# Design review of an antibody Fv against a Bacillales HU protein

An arginine at the end of a helix, with a glutamate just beyond it, is the landmark of this site on an HU family DNA-binding protein from Bacillales. Every structure and binding verdict here comes from computation, not experiment.

Target: MMKTTEVVNAMAEITGGTKKDAKAHFDAFKEVIVGAVTRGEDVELKGLASFVSKEVAQGTARNPQTGEEIVVPAHRKASAKLAKSLRKF

Starting Fv: VH: QVQLVQSGAEVKKPGASVKVSCKGSGYTFTRDDIHWVRQAPGQRLEWIGEIWPIIDSTKYNQKFKGRVTLTVDISASTAYMELSSLRSEDTAVYYCARGKLYYGQWIIDIWGQGTLVTVSS VL: DVVMTQSPLSLPVTPGEPASISCRSSQSLQSSDGNAYINWYLQKPGQSPQLLIYGASNRYSGVPDRFSGSGSGTDFTLKISRVEAEDVGVYYCMQSLLYPYTFGQGTKVEIK

Here is the predicted structure of the unmutated complex.
Amino acid sequence: MMKTTEVVNAMAEITGGTKKDAKAHFDAFKEVIVGAVTRGEDVELKGLASFVSKEVAQGTARNPQTGEEIVVPAHRKASAKLAKSLRKF
Amino acid sequence: QVQLVQSGAEVKKPGASVKVSCKGSGYTFTRDDIHWVRQAPGQRLEWIGEIWPIIDSTKYNQKFKGRVTLTVDISASTAYMELSSLRSEDTAVYYCARGKLYYGQWIIDIWGQGTLVTVSS
Amino acid sequence: DVVMTQSPLSLPVTPGEPASISCRSSQSLQSSDGNAYINWYLQKPGQSPQLLIYGASNRYSGVPDRFSGSGSGTDFTLKISRVEAEDVGVYYCMQSLLYPYTFGQGTKVEIK
């Protein structure tokens, strides 16, 4: 499994720059995405992925094991979707 | 030291507009939010809205129905709140405050000194 | 909008005695992540608000340990273990789970 460090190292190789510079740019990228998502701002990175979030009001759901109705507190829900060109069957 | 310094008191007539400034220092202005909150005499605090300077992203309390505009000047580390079509009930102290993500929680931690806006006939 | 209801609205105290302030929300402030999205502020006379407690129970940096917060769901409490003269002012709870952010009515703490 390719982890963050390996992604950053590959970025440095692609750009011909240092690993330190690649890490700085990766951290800035992550900060902007995290900042947007946690503020409820949608992000579209064309050709890569989109990040969406929304507020979900308090509601109810059924426990699938017991059939019991439970209260679902208000929350934020976030998700990421791959760009259409990257999906496969 | 983190500081938010606001412009001085304003006296306005009904129907006018006011623009309050809020200059930040002692932190990276673009990374954190600026919130605006007002307090009418003897009343509770009321959240007006927020702006995230990096992408100029705004959120507004719908109570103000497009009468409020939040902007920033990043090069001056200054946020602005403009409130139009002023009414007497808009008489309040207006605060700016820094919002940030702090140990997984959105907090509003540092407040400006407040700007009194008086709307009178 | 989420309604925040404080009690009492006025709280005269004797220095050195404890104080307790209640805040109730019109809906749960507890998110599925387990965090509670409620903060406590003190507004001293003639000053701007200052943050005391965030996330229901966490003391903000520099806040004396006589201040503590507790609660979950819709019911939250701020306690001052021994009130000092400098603790007078109006205390507000605020929810930050849903826009618009909303405050309680305030609890005026004063020396009797």
């Amino acid at each position: 499994m390719m982890k963050t460090t390996e992604v950053v190292n590959a970025m440095a190789e692609i750009t011909g720059g240092t690993k330190k510079d690649a890490k700085a740019h990766f951290d800035a990228f992550k900060e902007v995405i995290v900042g947007a998502v946690t503020r409820g701002e949608d992000v579209e990175l064309k050709g890569l992925a989109s990040f969406v979030s929304k507020e979900v009001a308090q509601g109810t759901a059924r426990n699938p094991q017991t059939g019991e109705e439970i209260v679902v507190p208000a929350h934020r829900k976030a998700s990421a979707k791959l760009a259409k060109s990257l999906r496969k069957f | 030291q983190v500081q938010l310094v606001q412009s001085g008191a304003e006296v306005k007539k009904p129907g006018a507009s006011v623009k309050v400034s809020c200059k930040g220092s002692g932190y990276t202005f673009t990374r954190d939010d600026i919130h605006w909150v007002r307090q009418a005499p003897g009343q509770r605090l009321e959240w007006i809205g927020e702006i995230w300077p990096i992408i100029d992203s705004t959120k507004y309390n719908q109570k103000f129905k497009g009468r409020v505009t939040l902007t920033v000047d990043i090069s001056a580390s200054t946020a602005y709140m403009e409130l139009s079509s002023l009414r007497s009930e808009d008489t309040a102290v207006y605060y700016c405050a820094r919002g940030k993500l702090y140990y997984g929680q959105w907090i509003i931690d540092i407040w400006g000194q407040g700007t009194l806006v008086t709307v009178s006939s | 909008d989420v309604v925040m209801t404080q009690s009492p609205l006025s709280l005269p105290v004797t220095p050195g005695e404890p104080a307790s302030i209640s805040c109730r929300s019109s809906q749960s402030l507890q998110s599925s992540d387990g965090n509670a999205y409620i903060n406590w502020y003190l507004q001293k006379p003639g000053q701007s608000p200052q943050l005391l407690i965030y996330g229901a129970s966490n003391r903000y940096s520099g806040v004396p340990d006589r201040f503590s917060g507790s609660g979950s769901g819709t019911d939250f409490t701020l306690k001052i273990s021994r009130v000092e003269a400098e603790d007078v002012g109006v205390y507000y709870c605020m929810q930050s789970l849903l826009y618009p952010y909303t405050f309680g009515q305030g609890t005026k703490v004063e020396i009797k």

Numbering is sequential along each chain. Binder residues are marked VH or VL, and unmarked residues are the target's.

The arginine is R39. In the starting design, the first incumbent, it forms a salt bridge with VH D33 and lies against VH W52 and VH W106. VH R31 pairs with E31 and VH K59 with E41, while VL L98 rests on a second patch at E55 and A74.

1. VH R31N with VH W106E is computed to be unfavorable. The arginine's salt bridge to E31 and the tryptophan's packing against T38 and R39 are given up together, and the candidate cannot be placed reliably on the target. Either change could be responsible.

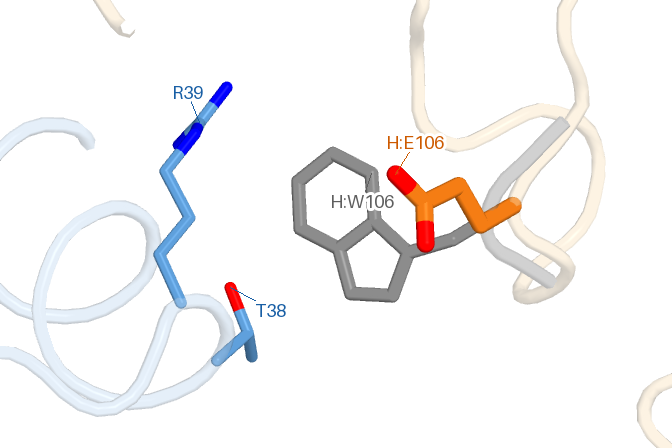
VH W106E is overlaid on the incumbent's pose beside T38 and R39, with the old side chain gray, the new one orange and target residues blue. Here and below, any dashes link polar atoms that lie close in one sampled model; the text goes by what most predictions agree on, which may be fewer bonds.

2. VL I38V leaves predicted affinity about level. Neither side chain makes a lasting target contact, and the loss of VL L98 packing against E55 appears to cost little. The incumbent stays.

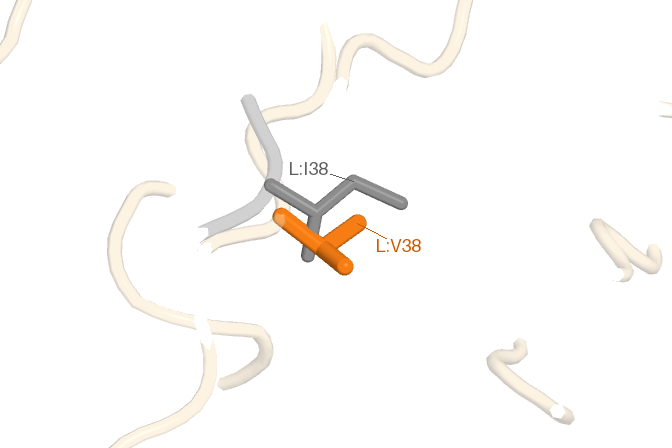
VL I38V is shown, with no target residue close enough to draw.

3. VH W106E alone is computed to be roughly neutral and is not kept. The glutamate keeps neither the tryptophan's packing nor its hydrogen bond to the T38 backbone, so those contacts seem dispensable here. This points to VH R31N, alone or in combination, as the trouble in candidate 1.

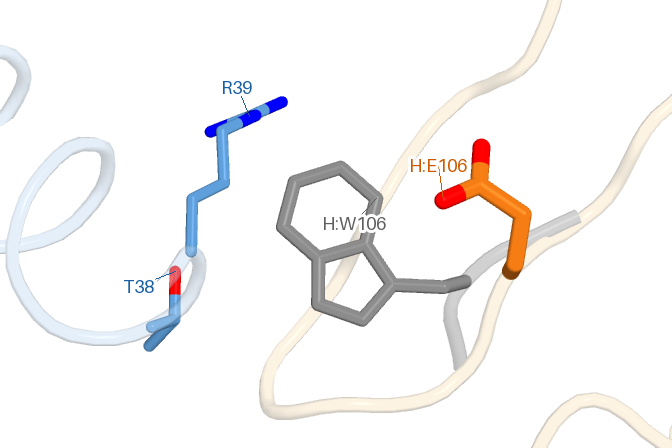
VH W106E is shown beside T38 and R39.

4. Pairing VH S57K with VH W106Y gives a predicted loss. The CDR-H2 serine hydrogen-bonds to E41, and although lysine offers a complementary charge, no dependable binding mode emerges. It may be too long for the space, but the tyrosine's share is unknown.

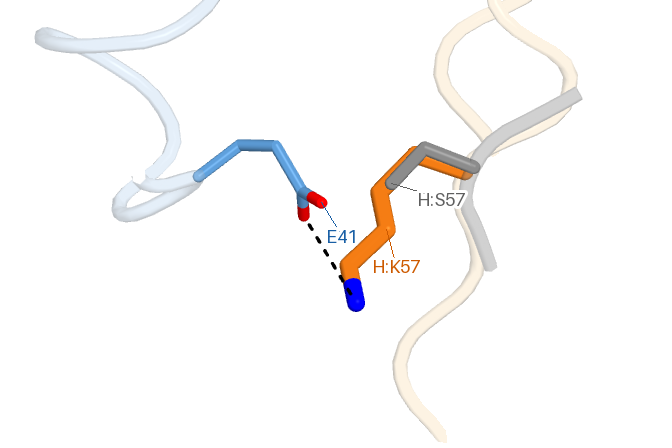
VH S57K appears next to E41.

5. With VH R31Y and VH W52D, the modelled interaction gets weaker. One change removes the charge facing E31, and the other removes a broad ring covering G35, A36 and R39. The new contacts are uncertain, but a small, charged aspartate is probably a poor cover for that helix surface.

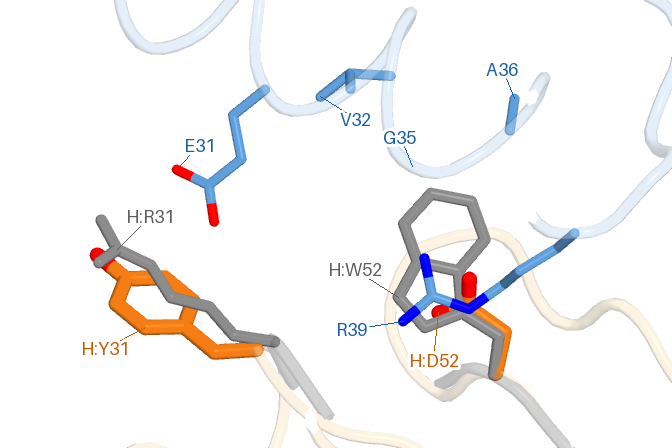
VH R31Y and VH W52D are overlaid on the incumbent's pose near E31, V32, G35, A36 and R39.

6. Predicted affinity falls with VH K59S and VL Q27S. The lysine holds both E41 and the R39 backbone, whereas the glutamine only grazes Q58 and A74. Losing the lysine is the likelier cause, though the changes are not separated and the candidate's placement is unresolved.

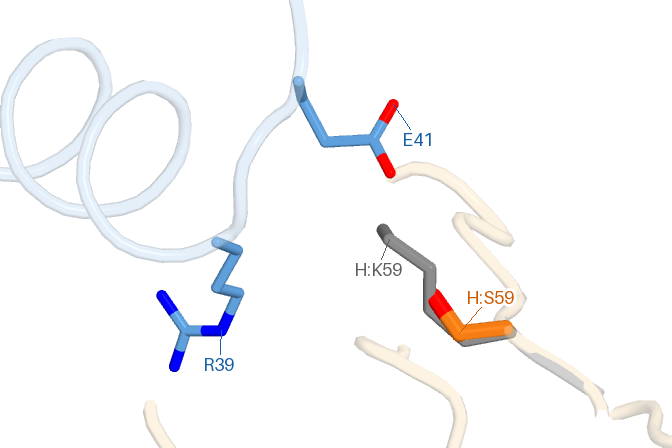
VH K59S is overlaid on the incumbent's pose beside R39 and E41.

7. VL S31T makes little predicted difference and is set aside. The serine merely brushes A74 and H75, and the threonine has no stable partner. VL L97 also stops packing against A74, suggesting some slack at this edge.

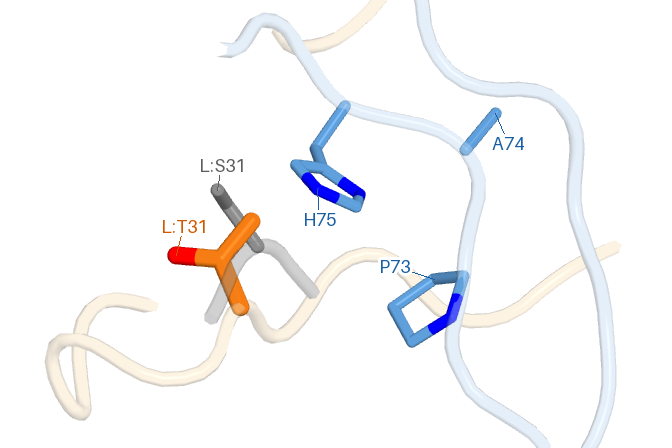
VL S31T is drawn with P73, A74 and H75.

8. The candidate carrying VH Y103G and VH W106Y is expected to be a weaker binder. It has no trustworthy pose, and VH Y103 has no steady target contact to lose. Glycine might loosen CDR-H3 just as the ring facing T38 and R39 shrinks, but the contacts cannot settle this.

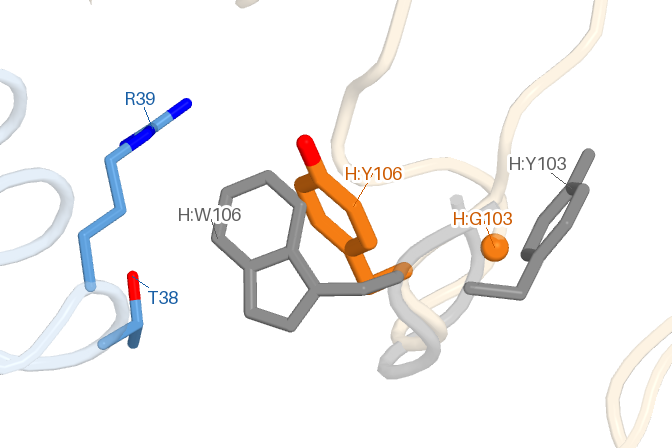
VH W106Y and VH Y103G are shown with T38 and R39.

9. With VL Y99F, the modelled interaction is essentially unchanged. The tyrosine skims E55 and R76, and the phenylalanine skims only E55. Packing also lapses between VH S57 and E41 and between VL L98 and E55. The hydroxyl seems to matter little in this pose, and the starting design remains the incumbent.

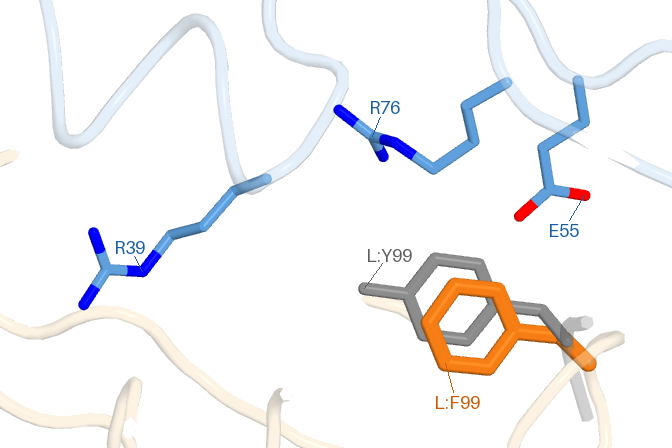
VL Y99F appears with R39, E55 and R76.

10. VH G104Y brings a large predicted gain and becomes the incumbent. Where glycine makes no steady contact, tyrosine lies against V34 and T38, plausibly covering exposed nonpolar surface on the helix. The contacts around R39 also reorganize: VH E50 gains packing and a salt bridge, and VH S57 gains a backbone hydrogen bond. In exchange, VH D33 loses its packing there, while VH K59 and VH W106 lose their hydrogen bonds to the target backbone.

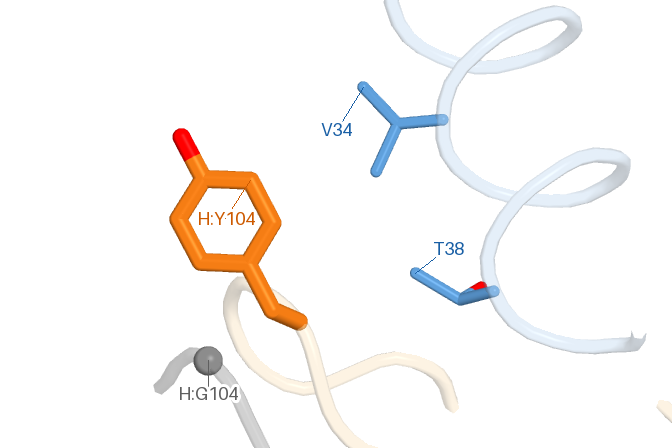
VH G104Y is shown beside V34 and T38, with the earlier binder overlaid on the candidate's pose.

11. Combining VH I55L with VL L98Y is computed to be unfavorable. The VH change trades a faint touch on E41 for one on A36. The VL tyrosine retains leucine's packing against E55, A74 and H75 and adds a hydrogen bond to the A74 backbone, so the contacts do not explain the result.

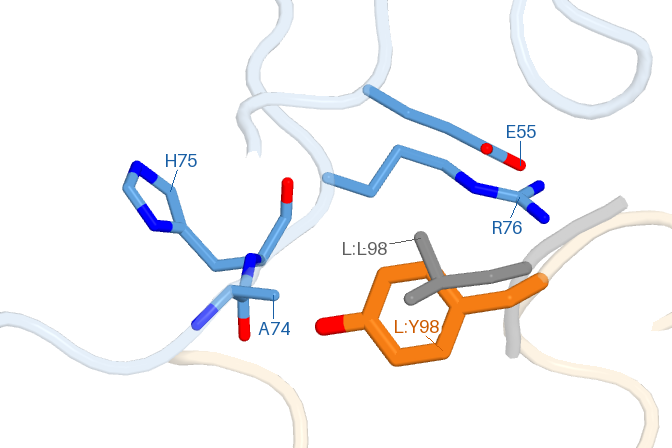
VL L98Y is drawn with E55, A74, H75 and R76.

12. VL Y99K lowers predicted affinity. In the incumbent, this tyrosine now leans on R76 and makes a backbone hydrogen bond to E55, whereas lysine only grazes E55. R39 regains its earlier contacts with VH D33 and VH K59 but loses VH E50 and the backbone bond from VH S57. This CDR-L3 position apparently influences how VH sits.

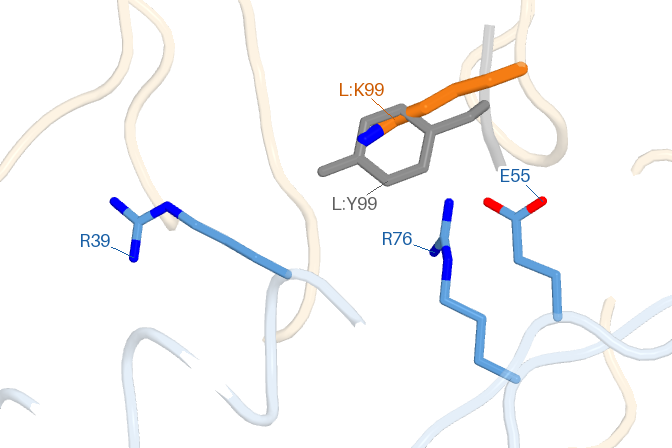
VL Y99K is shown with R39, E55 and R76.

13. VH S57D with VL S28Y is expected to be a much weaker binder. The VH serine hydrogen-bonds to R39 and E41, and the VL serine rests against P73. No reliable complex emerges. Repulsion between aspartate and E41 is a reasonable suspect, though the bulky tyrosine may contribute.

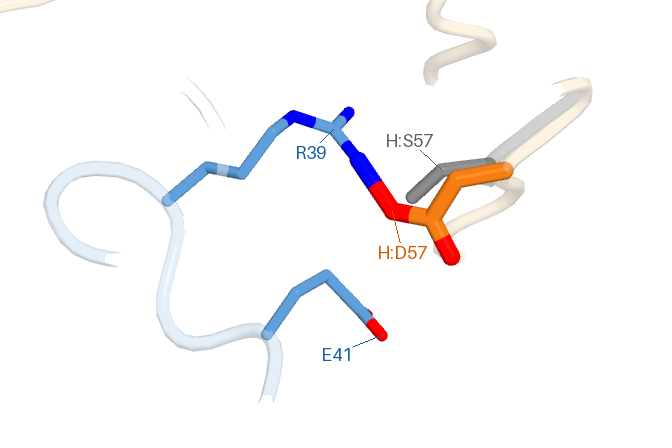
VH S57D appears beside R39 and E41.

14. The modelled interaction weakens with VH W106F and VL L98V. Phenylalanine still meets T38 and R39 but lacks the tryptophan's G35 contact and hydrogen bond to T38. The shorter valine loses hold of E55, A74 and H75. R39 again loses VH E50 and the VH S57 backbone bond, so the cost may be spread across both patches.

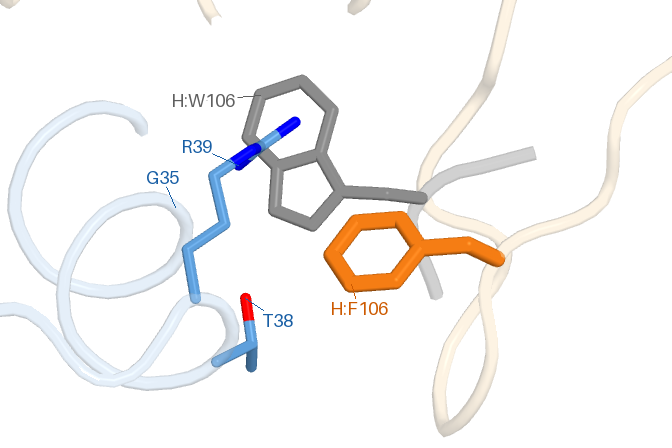
VH W106F is drawn with G35, T38 and R39.

15. VH K59E produces a large predicted loss. The lysine lies against R39 and forms a salt bridge with E41, and with its charge reversed the Fv finds no convincing placement. This single change argues for a positive residue here, since glutamate would likely repel E41.

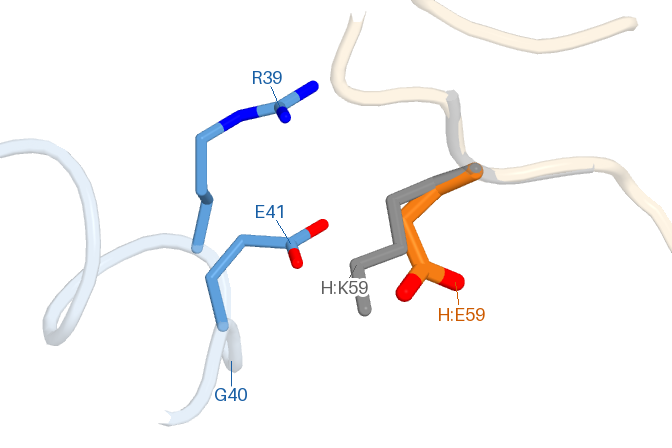
VH K59E is overlaid on the incumbent's pose near R39, G40 and E41.

16. With VH S57I and VL Y99D, predicted affinity falls sharply. The resulting pose is uncertain, but isoleucine lacks the serine's hydroxyl for bonding to R39 and E41. Aspartate removes the ring on R76 and brings negative charge near E55. Either could account for the fall.

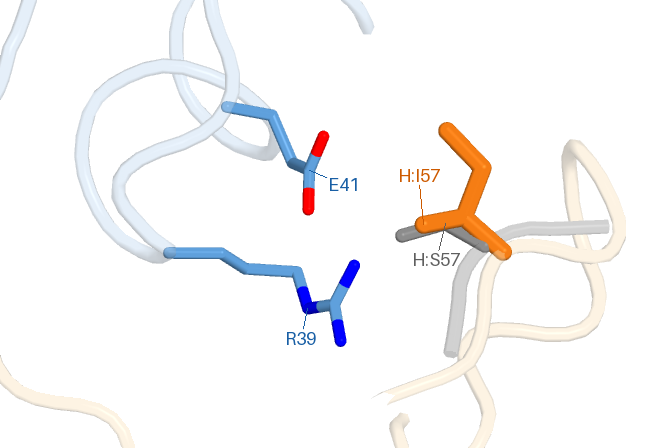
VH S57I is shown beside R39 and E41.

17. VH T58E is a predicted tie, so the incumbent stands. Threonine lightly touches R39 and E41, and glutamate only brushes R39. VH K59 gains a bond to the R39 backbone and VL Q27 meets P73, while VH W52 loses A36. An acid is probably tolerated because this position, unlike its neighbors, hardly engages the target.

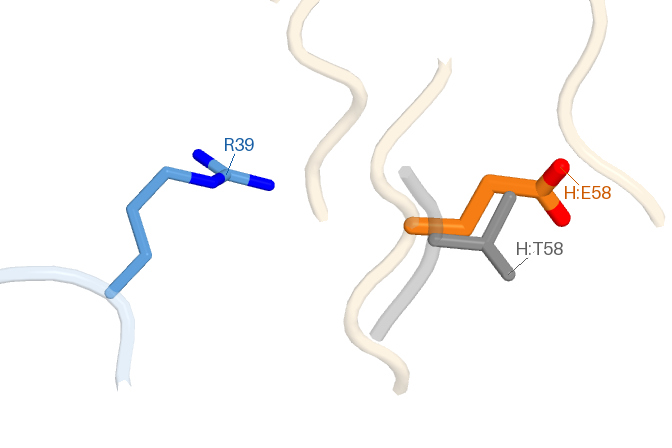
VH T58E appears with R39.

18. With VH T30A and VL Y99R, predicted affinity rises, and both changes are kept. Neither residue at VH 30 steadily contacts the target. The VL arginine gives up packing against R76, keeps the backbone hydrogen bond to E55 and adds a bond to the R39 backbone, despite the like charge nearby. Its reach and hydrogen-bonding guanidinium group may explain the contrast with lysine, although its effect is not isolated from VH T30A.

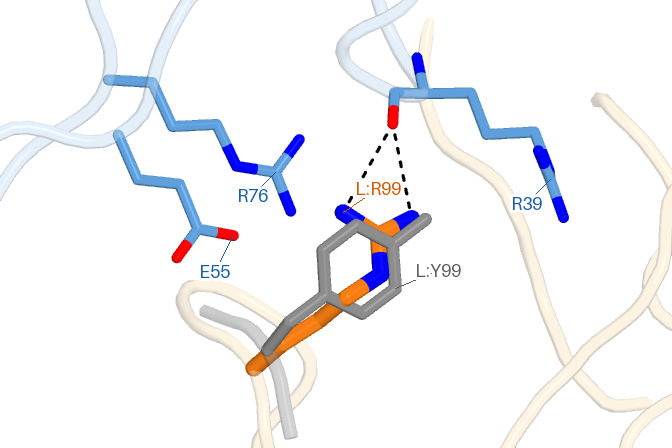
VL Y99R is drawn with R39, E55 and R76.

The best design carries VH T30A, VH G104Y and VL Y99R. It is expected to be a much stronger binder than the start, with moderate confidence in its modelled interface.

Final Fv: VH: QVQLVQSGAEVKKPGASVKVSCKGSGYTFARDDIHWVRQAPGQRLEWIGEIWPIIDSTKYNQKFKGRVTLTVDISASTAYMELSSLRSEDTAVYYCARGKLYYYQWIIDIWGQGTLVTVSS VL: DVVMTQSPLSLPVTPGEPASISCRSSQSLQSSDGNAYINWYLQKPGQSPQLLIYGASNRYSGVPDRFSGSGSGTDFTLKISRVEAEDVGVYYCMQSLLRPYTFGQGTKVEIK

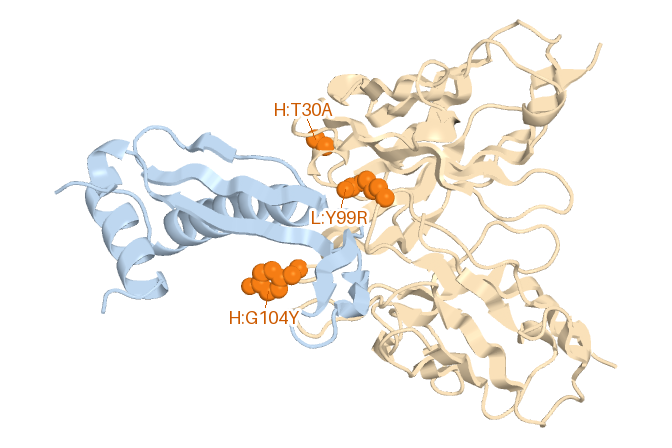
The final complex shows the target in pale blue and the binder in pale orange, with VH T30A, VH G104Y and VL Y99R as orange spheres.

The predictions favor a binder that surrounds R39 and covers the helix leading to it. Acids at VH 33 and VH 50 pair with R39, and tryptophans at VH 52 and VH 106 lie against it and G35, although the latter appears dispensable in the starting design. Tyrosine at VH 104, over V34, gives the clearest predicted gain. The flanking glutamates are best met by arginine at VH 31 for E31, and by a small serine at VH 57 and lysine at VH 59 for E41.

On the VL side, the models favor leucine at VL 98 against E55, A74 and H75. They also favor arginine at VL 99, tested only alongside VH T30A, to link E55 with the R39 backbone.

The clearest things to avoid are glutamate at VH 59 and lysine at VL 99, each a predicted loss on its own. Paired changes also caution against replacing VH R31, VH W52, VH S57 or VL L98.